An exposed leucine, flanked by glutamines, a threonine and a serine, marks the binding site on the first helix of a bacterial GAF domain protein, a putative methionine-R-sulfoxide reductase.

Target sequence: MNTQTLLLQISSLLEGETDQTAALANASAFIMENFQDLNWVGFYLFKNQELVLGPFQGRPACSHIQIGSGVCGNAFLRQQTINVPDVHQFEGHIACDNASNSELVIPLYNKSHRIIGVLDLDSTQFNRFSAEDERTLEEIGKIITANIF

Starting design, a 75-residue minibinder: MTDAEAAAEIRRLLPEVLGPEVEKDPERFDVLADATFEFQKQLMAVKGGELPTEEEFRGLVTAAMYKWQAFKRRQ

Computed backbone of the complex, before any changes:
Amino acid sequence: MNTQTLLLQISSLLEGETDQTAALANASAFIMENFQDLNWVGFYLFKNQELVLGPFQGRPACSHIQIGSGVCGNAFLRQQTINVPDVHQFEGHIACDNASNSELVIPLYNKSHRIIGVLDLDSTQFNRFSAEDERTLEEIGKIITANIF
Amino acid sequence: MTDAEAAAEIRRLLPEVLGPEVEKDPERFDVLADATFEFQKQLMAVKGGELPTEEEFRGLVTAAMYKWQAFKRRQ
């Protein structure tokens, strides 16, 4: 799958969309459809000093995550993409779903470059997310936030 | 290939990708063809002028269908 074609698709899908719920719901569905072997993809948004579950695809998940806890809380605190090849080796991992073996968490920013949440992807495979996947999903994250934050 | 030739080829290929029923809605067909053409130009620019592969072309048509959905939302 060509990265440029994928970016054109998500840009077109979200074109003119200003409602956060609609944009994030469609973005999670788009990512689930276009990236193989994911068991969960969704958003956590910063609200009231914690991360709160937003739109997602997959099984029920943790509804609230403390800053600095788990992969999502650490990615938010550190303001860094965190790619975990094996979640069972990650110190402080919070297992909201026992089926996951690898995880990628990408911080999301508003127009003022302030962090507003994270995009979280889980897979039942180990080491699911390549460096190319990271780069592509970071670009997708920028597209997702462009019109709604 | 000229822009006119590329645009004509895209219009020939759309029914092969989406099925012949796409031609029954001229407004939708035109939006899809125009969007696919513009997306193809953008893809070719990053590929050093290479034409899309079959898989890439289908991806451009998908992007064009999303553009049609966005167009319809404004009505």

However plausible they look, the structures and binding effects here are computed, not measured.

The binder meets the target with its helices 3 and 4. Each mutant is made from the working design, the best so far, and compared with it. Target residues are always labelled as such; all others belong to the binder.

## Mutant 1

Can A63→L with R74→K be regarded as beneficial for engaging the target?

Result: No, the pair is predicted to be highly detrimental. A63, on helix 4, nestles against target L8 and Q9, with a backbone hydrogen bond to target S12, while R74 only grazes target E15. The mutant has no reliable bound pose. Leucine may be too large for that space, though neither edit is tested alone.

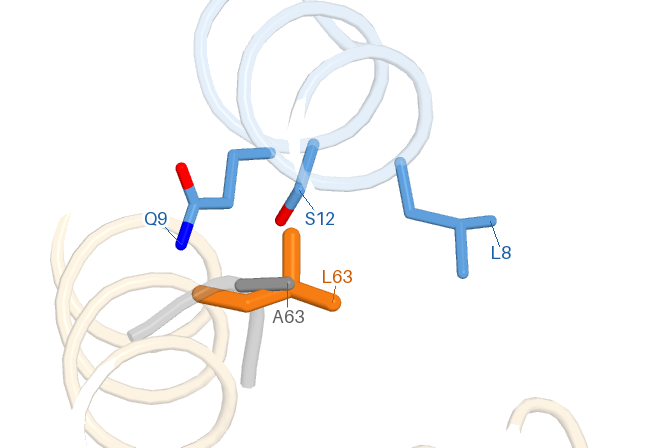
A63→L beside target L8, Q9 and S12, with the old side chain gray, the new one orange and target residues blue. In every panel, a dashed line is a polar contact in that particular model; the text follows the consensus of the predictions, so the two can differ.

## Mutant 2

Do L43→N, T62→R and Y66→S make a stronger binder, a weaker binder, or no change?

Result: A much weaker binder, by prediction. In the working design, L43 rests on target Q4, T62 on target Q9, and the Y66 ring spans target Q9, S12, L13 and F30. The mutant cannot be placed with confidence, perhaps because asparagine and serine give up so much packing surface.

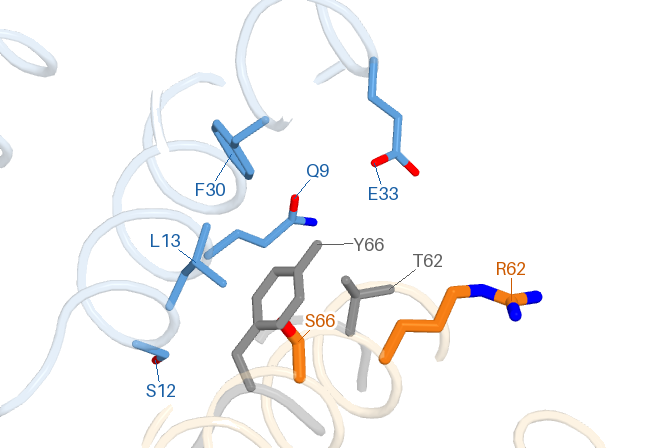
Y66→S and T62→R, laid onto the earlier design's pose, with target Q9, S12, L13, F30 and E33.

## Mutant 3

Is binding worse or better with F39→Q, T62→S and Y66→M?

Result: Far worse, as modelled. The edits remove the helix 3 ring that covers target L8, a methyl group beside target Q9, and the broad ring at 66. No dependable complex emerges, and the three losses cannot be weighed separately.

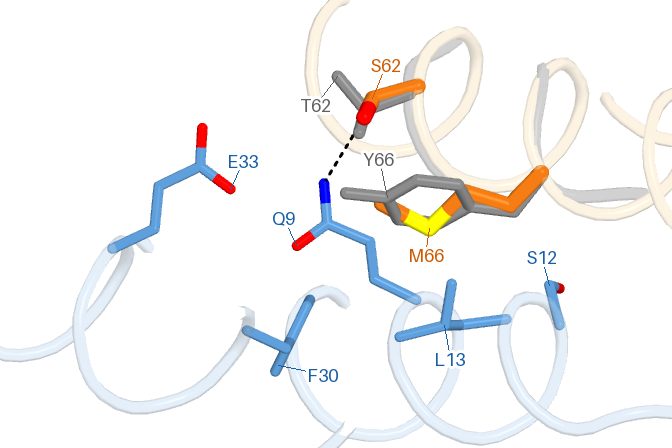
Y66→M and T62→S near target Q9, S12, L13, F30 and E33.

## Mutant 4

Which tag fits F39→V with K67→R: better, worse or tie?

Result: Worse, in the prediction. V39 only brushes target L8, where phenylalanine packs. R67 keeps the salt bridge to target E15 and adds packing and a hydrogen bond with target S12. Q42 gains contact with target L8, but A63 loses both its packing there and its bond to target S12. Valine probably covers the leucine too poorly.

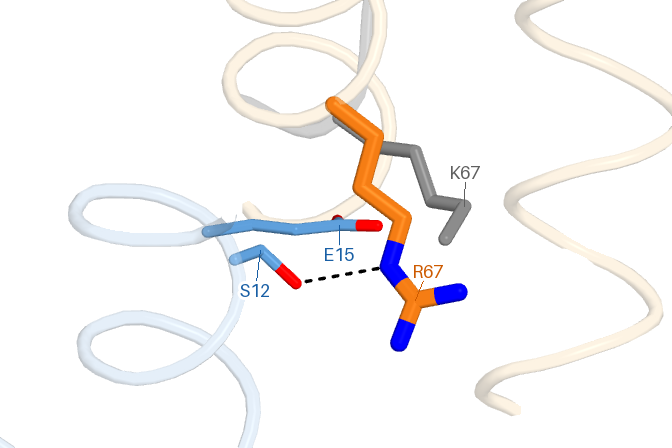
K67→R with target S12 and E15.

## Mutant 5

Does L43→Q with T62→S weaken binding?

Result: Yes, predicted binding falls sharply. L43 and T62 lie against target Q4 and Q9, respectively, and their replacements yield no trustworthy pose. Glutamine has a polar tip but a hydrocarbon stem, so these target residues may prefer neighbours with more nonpolar surface.

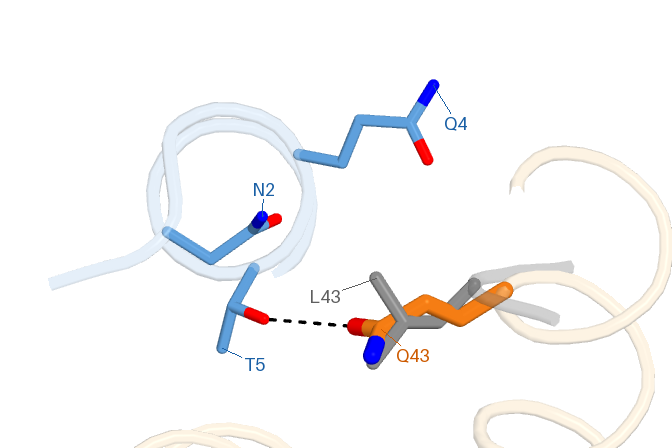
L43→Q with target N2, Q4 and T5.

## Mutant 6

Can Q42→M with K67→R be considered beneficial?

Result: No, the pair is predicted to be inconsequential, and it is not kept. M42 turns a glancing contact with target L8 into packing, and R67 preserves the salt bridge to target E15. Arginine's apparent harmlessness here points to F39→V as the likelier problem in mutant 4.

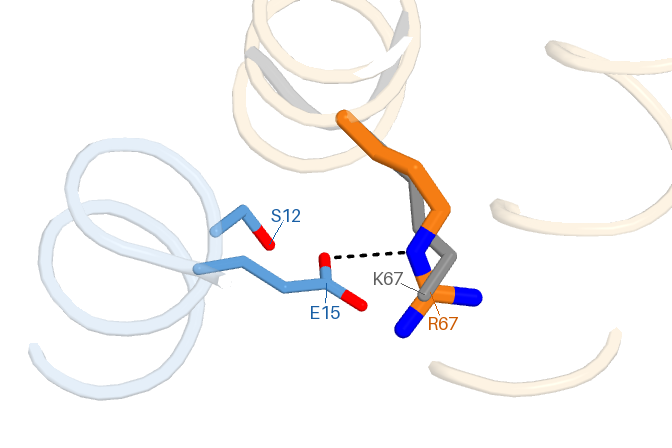
K67→R beside target S12 and E15.

## Mutant 7

Where does A63→R with R73→V belong: stronger binder, weaker binder, or no change?

Result: Weaker binder, by a wide computed margin. Arginine puts a long, charged chain where alanine fits against target L8 and Q9. Valine's side chain cannot replace the hydrogen bond from R73 to the backbone of target E15. No convincing pose is found, which again is consistent with crowding at 63.

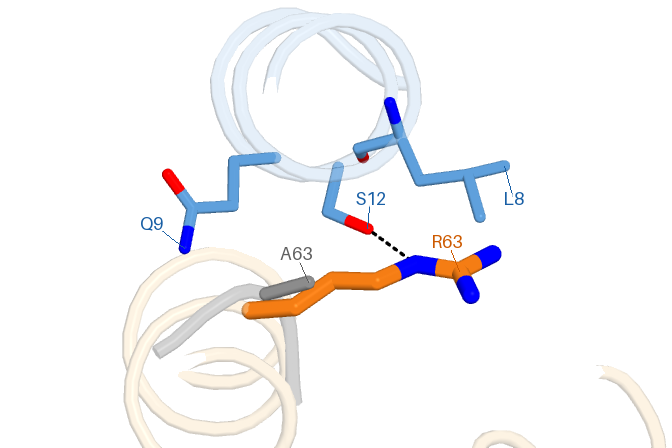
A63→R with target L8, Q9 and S12.

## Mutant 8

Is binding to the target worse or better with F39→Q and Q69→Y?

Result: Predicted to be far worse. F39 packs against target L8, whereas Q69 hardly reaches target L13. The mutant's placement is uncertain. Losing hydrophobic cover for the leucine is a plausible cause, although the new tyrosine could also interfere.

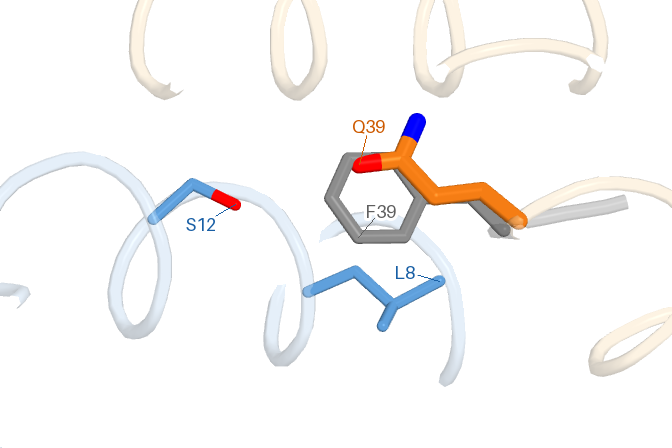
F39→Q with target L8 and S12.

## Mutant 9

How should F39→Y, G59→E and K67→N together be tagged: better, worse or tie?

Result: Worse, with a large predicted drop. Y39 still covers target L8 and adds a hydrogen bond to target S12. E59 keeps the backbone bond to target Q9, packs against target M1 and T5, and hydrogen bonds to the latter. However, N67 gives up the salt bridge to target E15, and E56 stops packing against target N2. New contacts alone do not guarantee a better design.

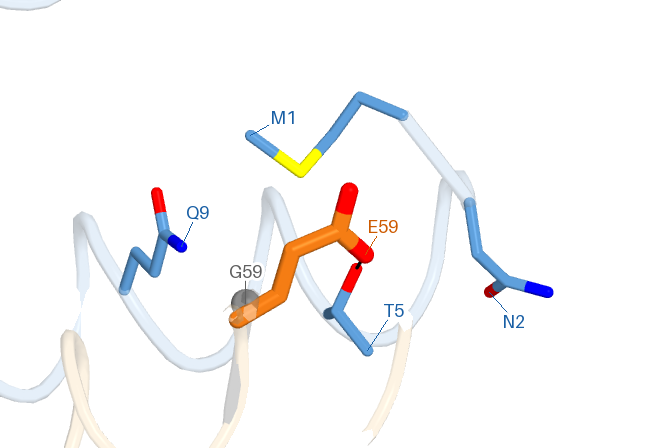
G59→E with target M1, N2, T5 and Q9.

## Mutant 10

Does V31→F with E56→D weaken binding?

Result: No, it strengthens predicted binding, and both edits enter the working design. Position 31, on helix 3, has no lasting target contact before or after. The shorter D56 trades glutamate's packing and hydrogen bond with target N2 for faint contact with target N2 and T5, while A70 settles against target E15. These contacts do not clearly explain the gain.

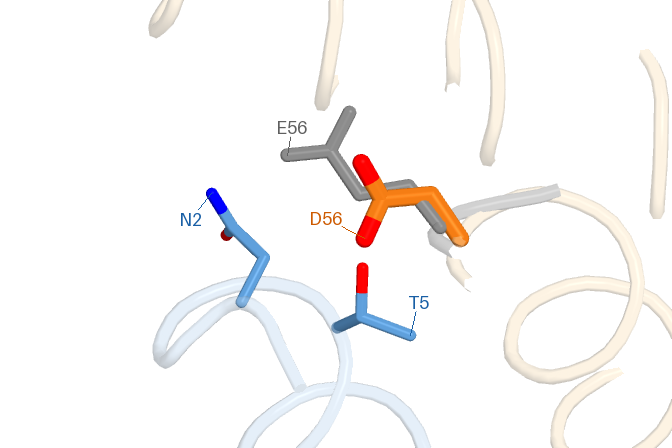
E56→D with target N2 and T5.

## Mutant 11

Can A63→N with K67→Q be regarded as helpful for engaging the target?

Result: No, the computed effect is severely detrimental. Asparagine brings a larger, polar group against target L8 and Q9, and glutamine removes the charge that pairs with target E15. No reliable pose remains. Like leucine and arginine, asparagine may simply exceed the room at 63.

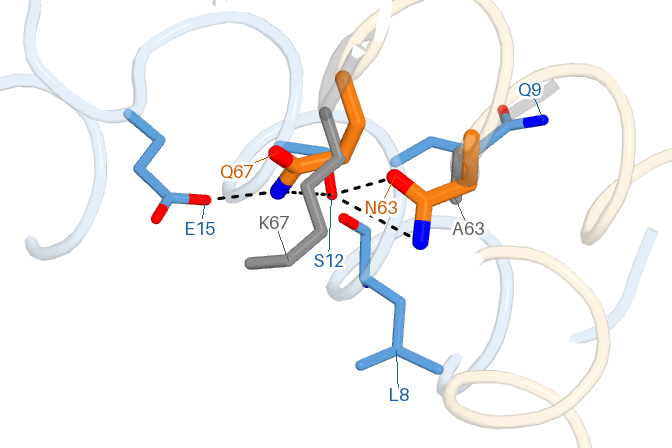
A63→N and K67→Q with target L8, Q9, S12 and E15.

## Mutant 12

Which bin takes M1→Q, E23→L and K67→S: stronger binder, weaker binder, or no change?

Result: Stronger binder, as predicted, and all three edits carry forward. S67 replaces the salt bridge with hydrogen bonds to target S12 and E15. L43 and D56 gain packing against target N2, and D56 bonds to its backbone. Meanwhile Y66 loses target F30, and R73 loses a salt bridge to target E17. Positions 1 (in a loop) and 23 (on helix 2) make no steady target contact, so serine is the tempting explanation, but its effect is not isolated.

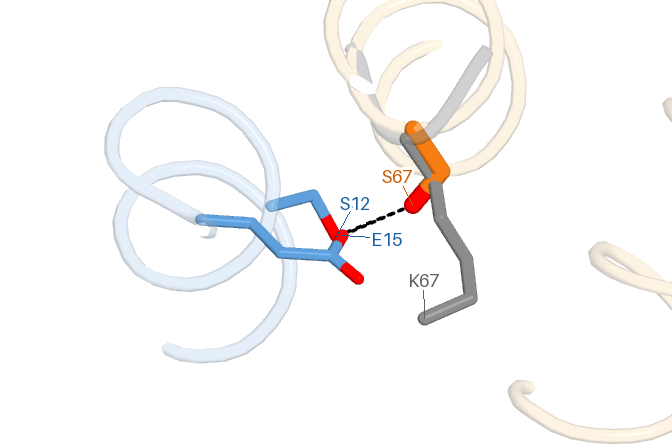
K67→S with target S12 and E15.

## Mutant 13

Is binding worse or better with G59→E and R74→Q?

Result: Much worse, as computed. Position 74 only skims target E15 and G16 either way. E59 again reaches target M1 and T5, but E55 loses its packing and backbone bond with target M1. L43 shifts from target N2 to T5, and R73 regains its bridge to target E17. Glutamate at 59, shared with mutant 9, may disturb the fit around the target's N-terminus.

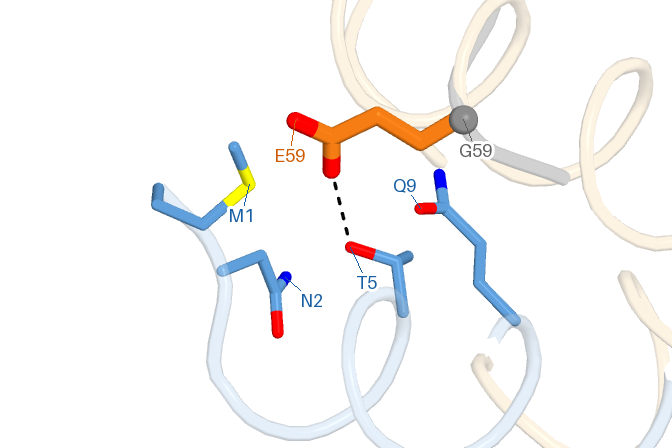
G59→E beside target M1, N2, T5 and Q9.

## Mutant 14

Is the tag for K47→T with M65→Q better, worse or tie?

Result: Better, by prediction, so this becomes the working design. Position 47, on helix 3, only grazes target N2 as either lysine or threonine. Position 65, on helix 4, has no persistent target contact in either form. The contacts leave this gain unexplained.

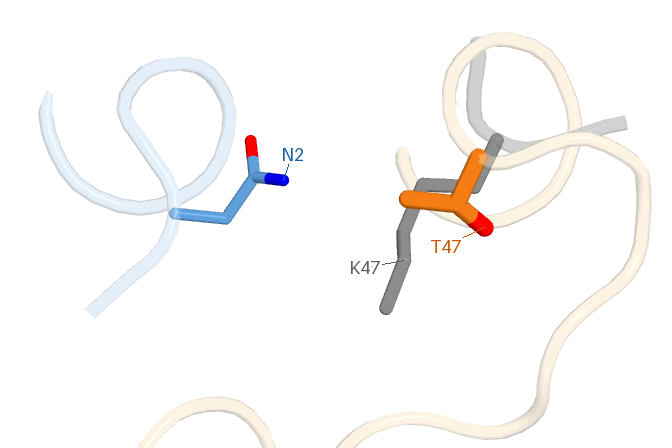
K47→T with target N2.

## Mutant 15

Does L43→K with A70→S weaken binding?

Result: Yes, it is expected to weaken it greatly. K43 exchanges packing against target N2 and Q4 for hydrogen bonds to target N2 and T5. S70 exchanges packing against target E15 for bonds to the backbone of target S12 and L13. R73 gains a bridge to target E17, but E55 and D56 stop packing against target M1, and D56 loses its backbone bond with target N2. Polar groups must shed water to bond, so the new bonds may not repay the lost packing.

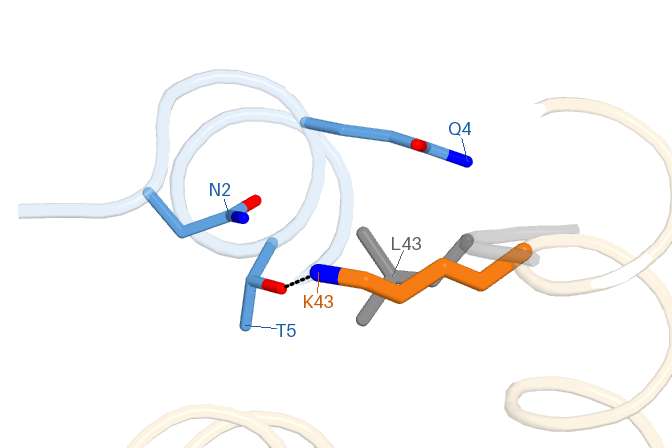
L43→K with target N2, Q4 and T5.

## Mutant 16

Can Y66→F, R73→L and R74→V be counted as beneficial?

Result: No, they are predicted to be detrimental. F66 keeps tyrosine's packing against target Q9, S12 and L13. L73 and V74 lose steady contact, giving up the R73 hydrogen bond to the backbone of target E15 and the salt bridge R74 now makes with its side chain. Those polar losses seem the likelier cause.

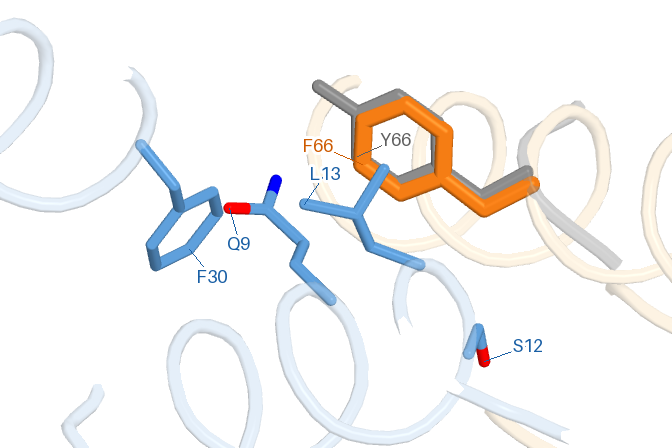
Y66→F with target Q9, S12, L13 and F30.

## What the target wants

The best design is mutant 14, predicted to bind far better than the start. It carries M1→Q, E23→L, V31→F, K47→T, E56→D, M65→Q and K67→S.

Final sequence: QTDAEAAAEIRRLLPEVLGPEVLKDPERFDFLADATFEFQKQLMAVTGGELPTEEDFRGLVTAAQYSWQAFKRRQ

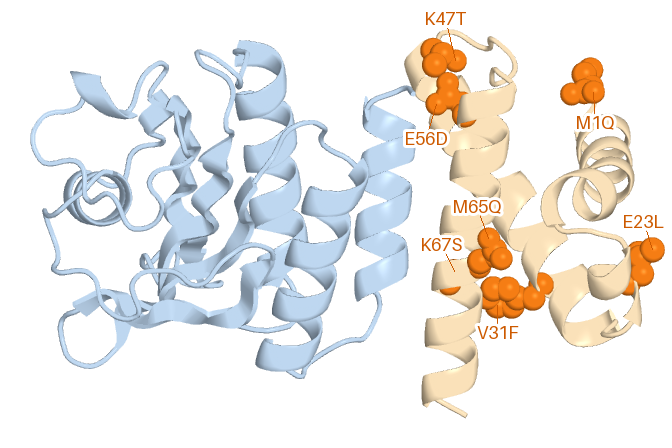
The final complex, with the target pale blue, the binder pale orange and side chains that differ from the start as orange spheres.

Because every mutant combines edits, preferences at single positions are inferences. At the centre, the predictions favor phenylalanine at 39 over target L8, leucine at 43 against target N2 and Q4, threonine at 62 beside target Q9, and an aromatic ring at 66 across target Q9, S12 and L13. Where helix 4 lies close to the target, they favor small residues: glycine at 59 and alanine at 63.

At the edges, they favor polar side chains. Acidic E55 and D56 hold the target's N-terminus, while S67, R73 and R74 bond to target E15, with A70 packed alongside. Position 67 does not appear to need a positive charge.

The predictions argue against adding bulk at 59 or 63, swapping the packing residues for smaller or more polar ones, and making both arginines at 73 and 74 hydrophobic.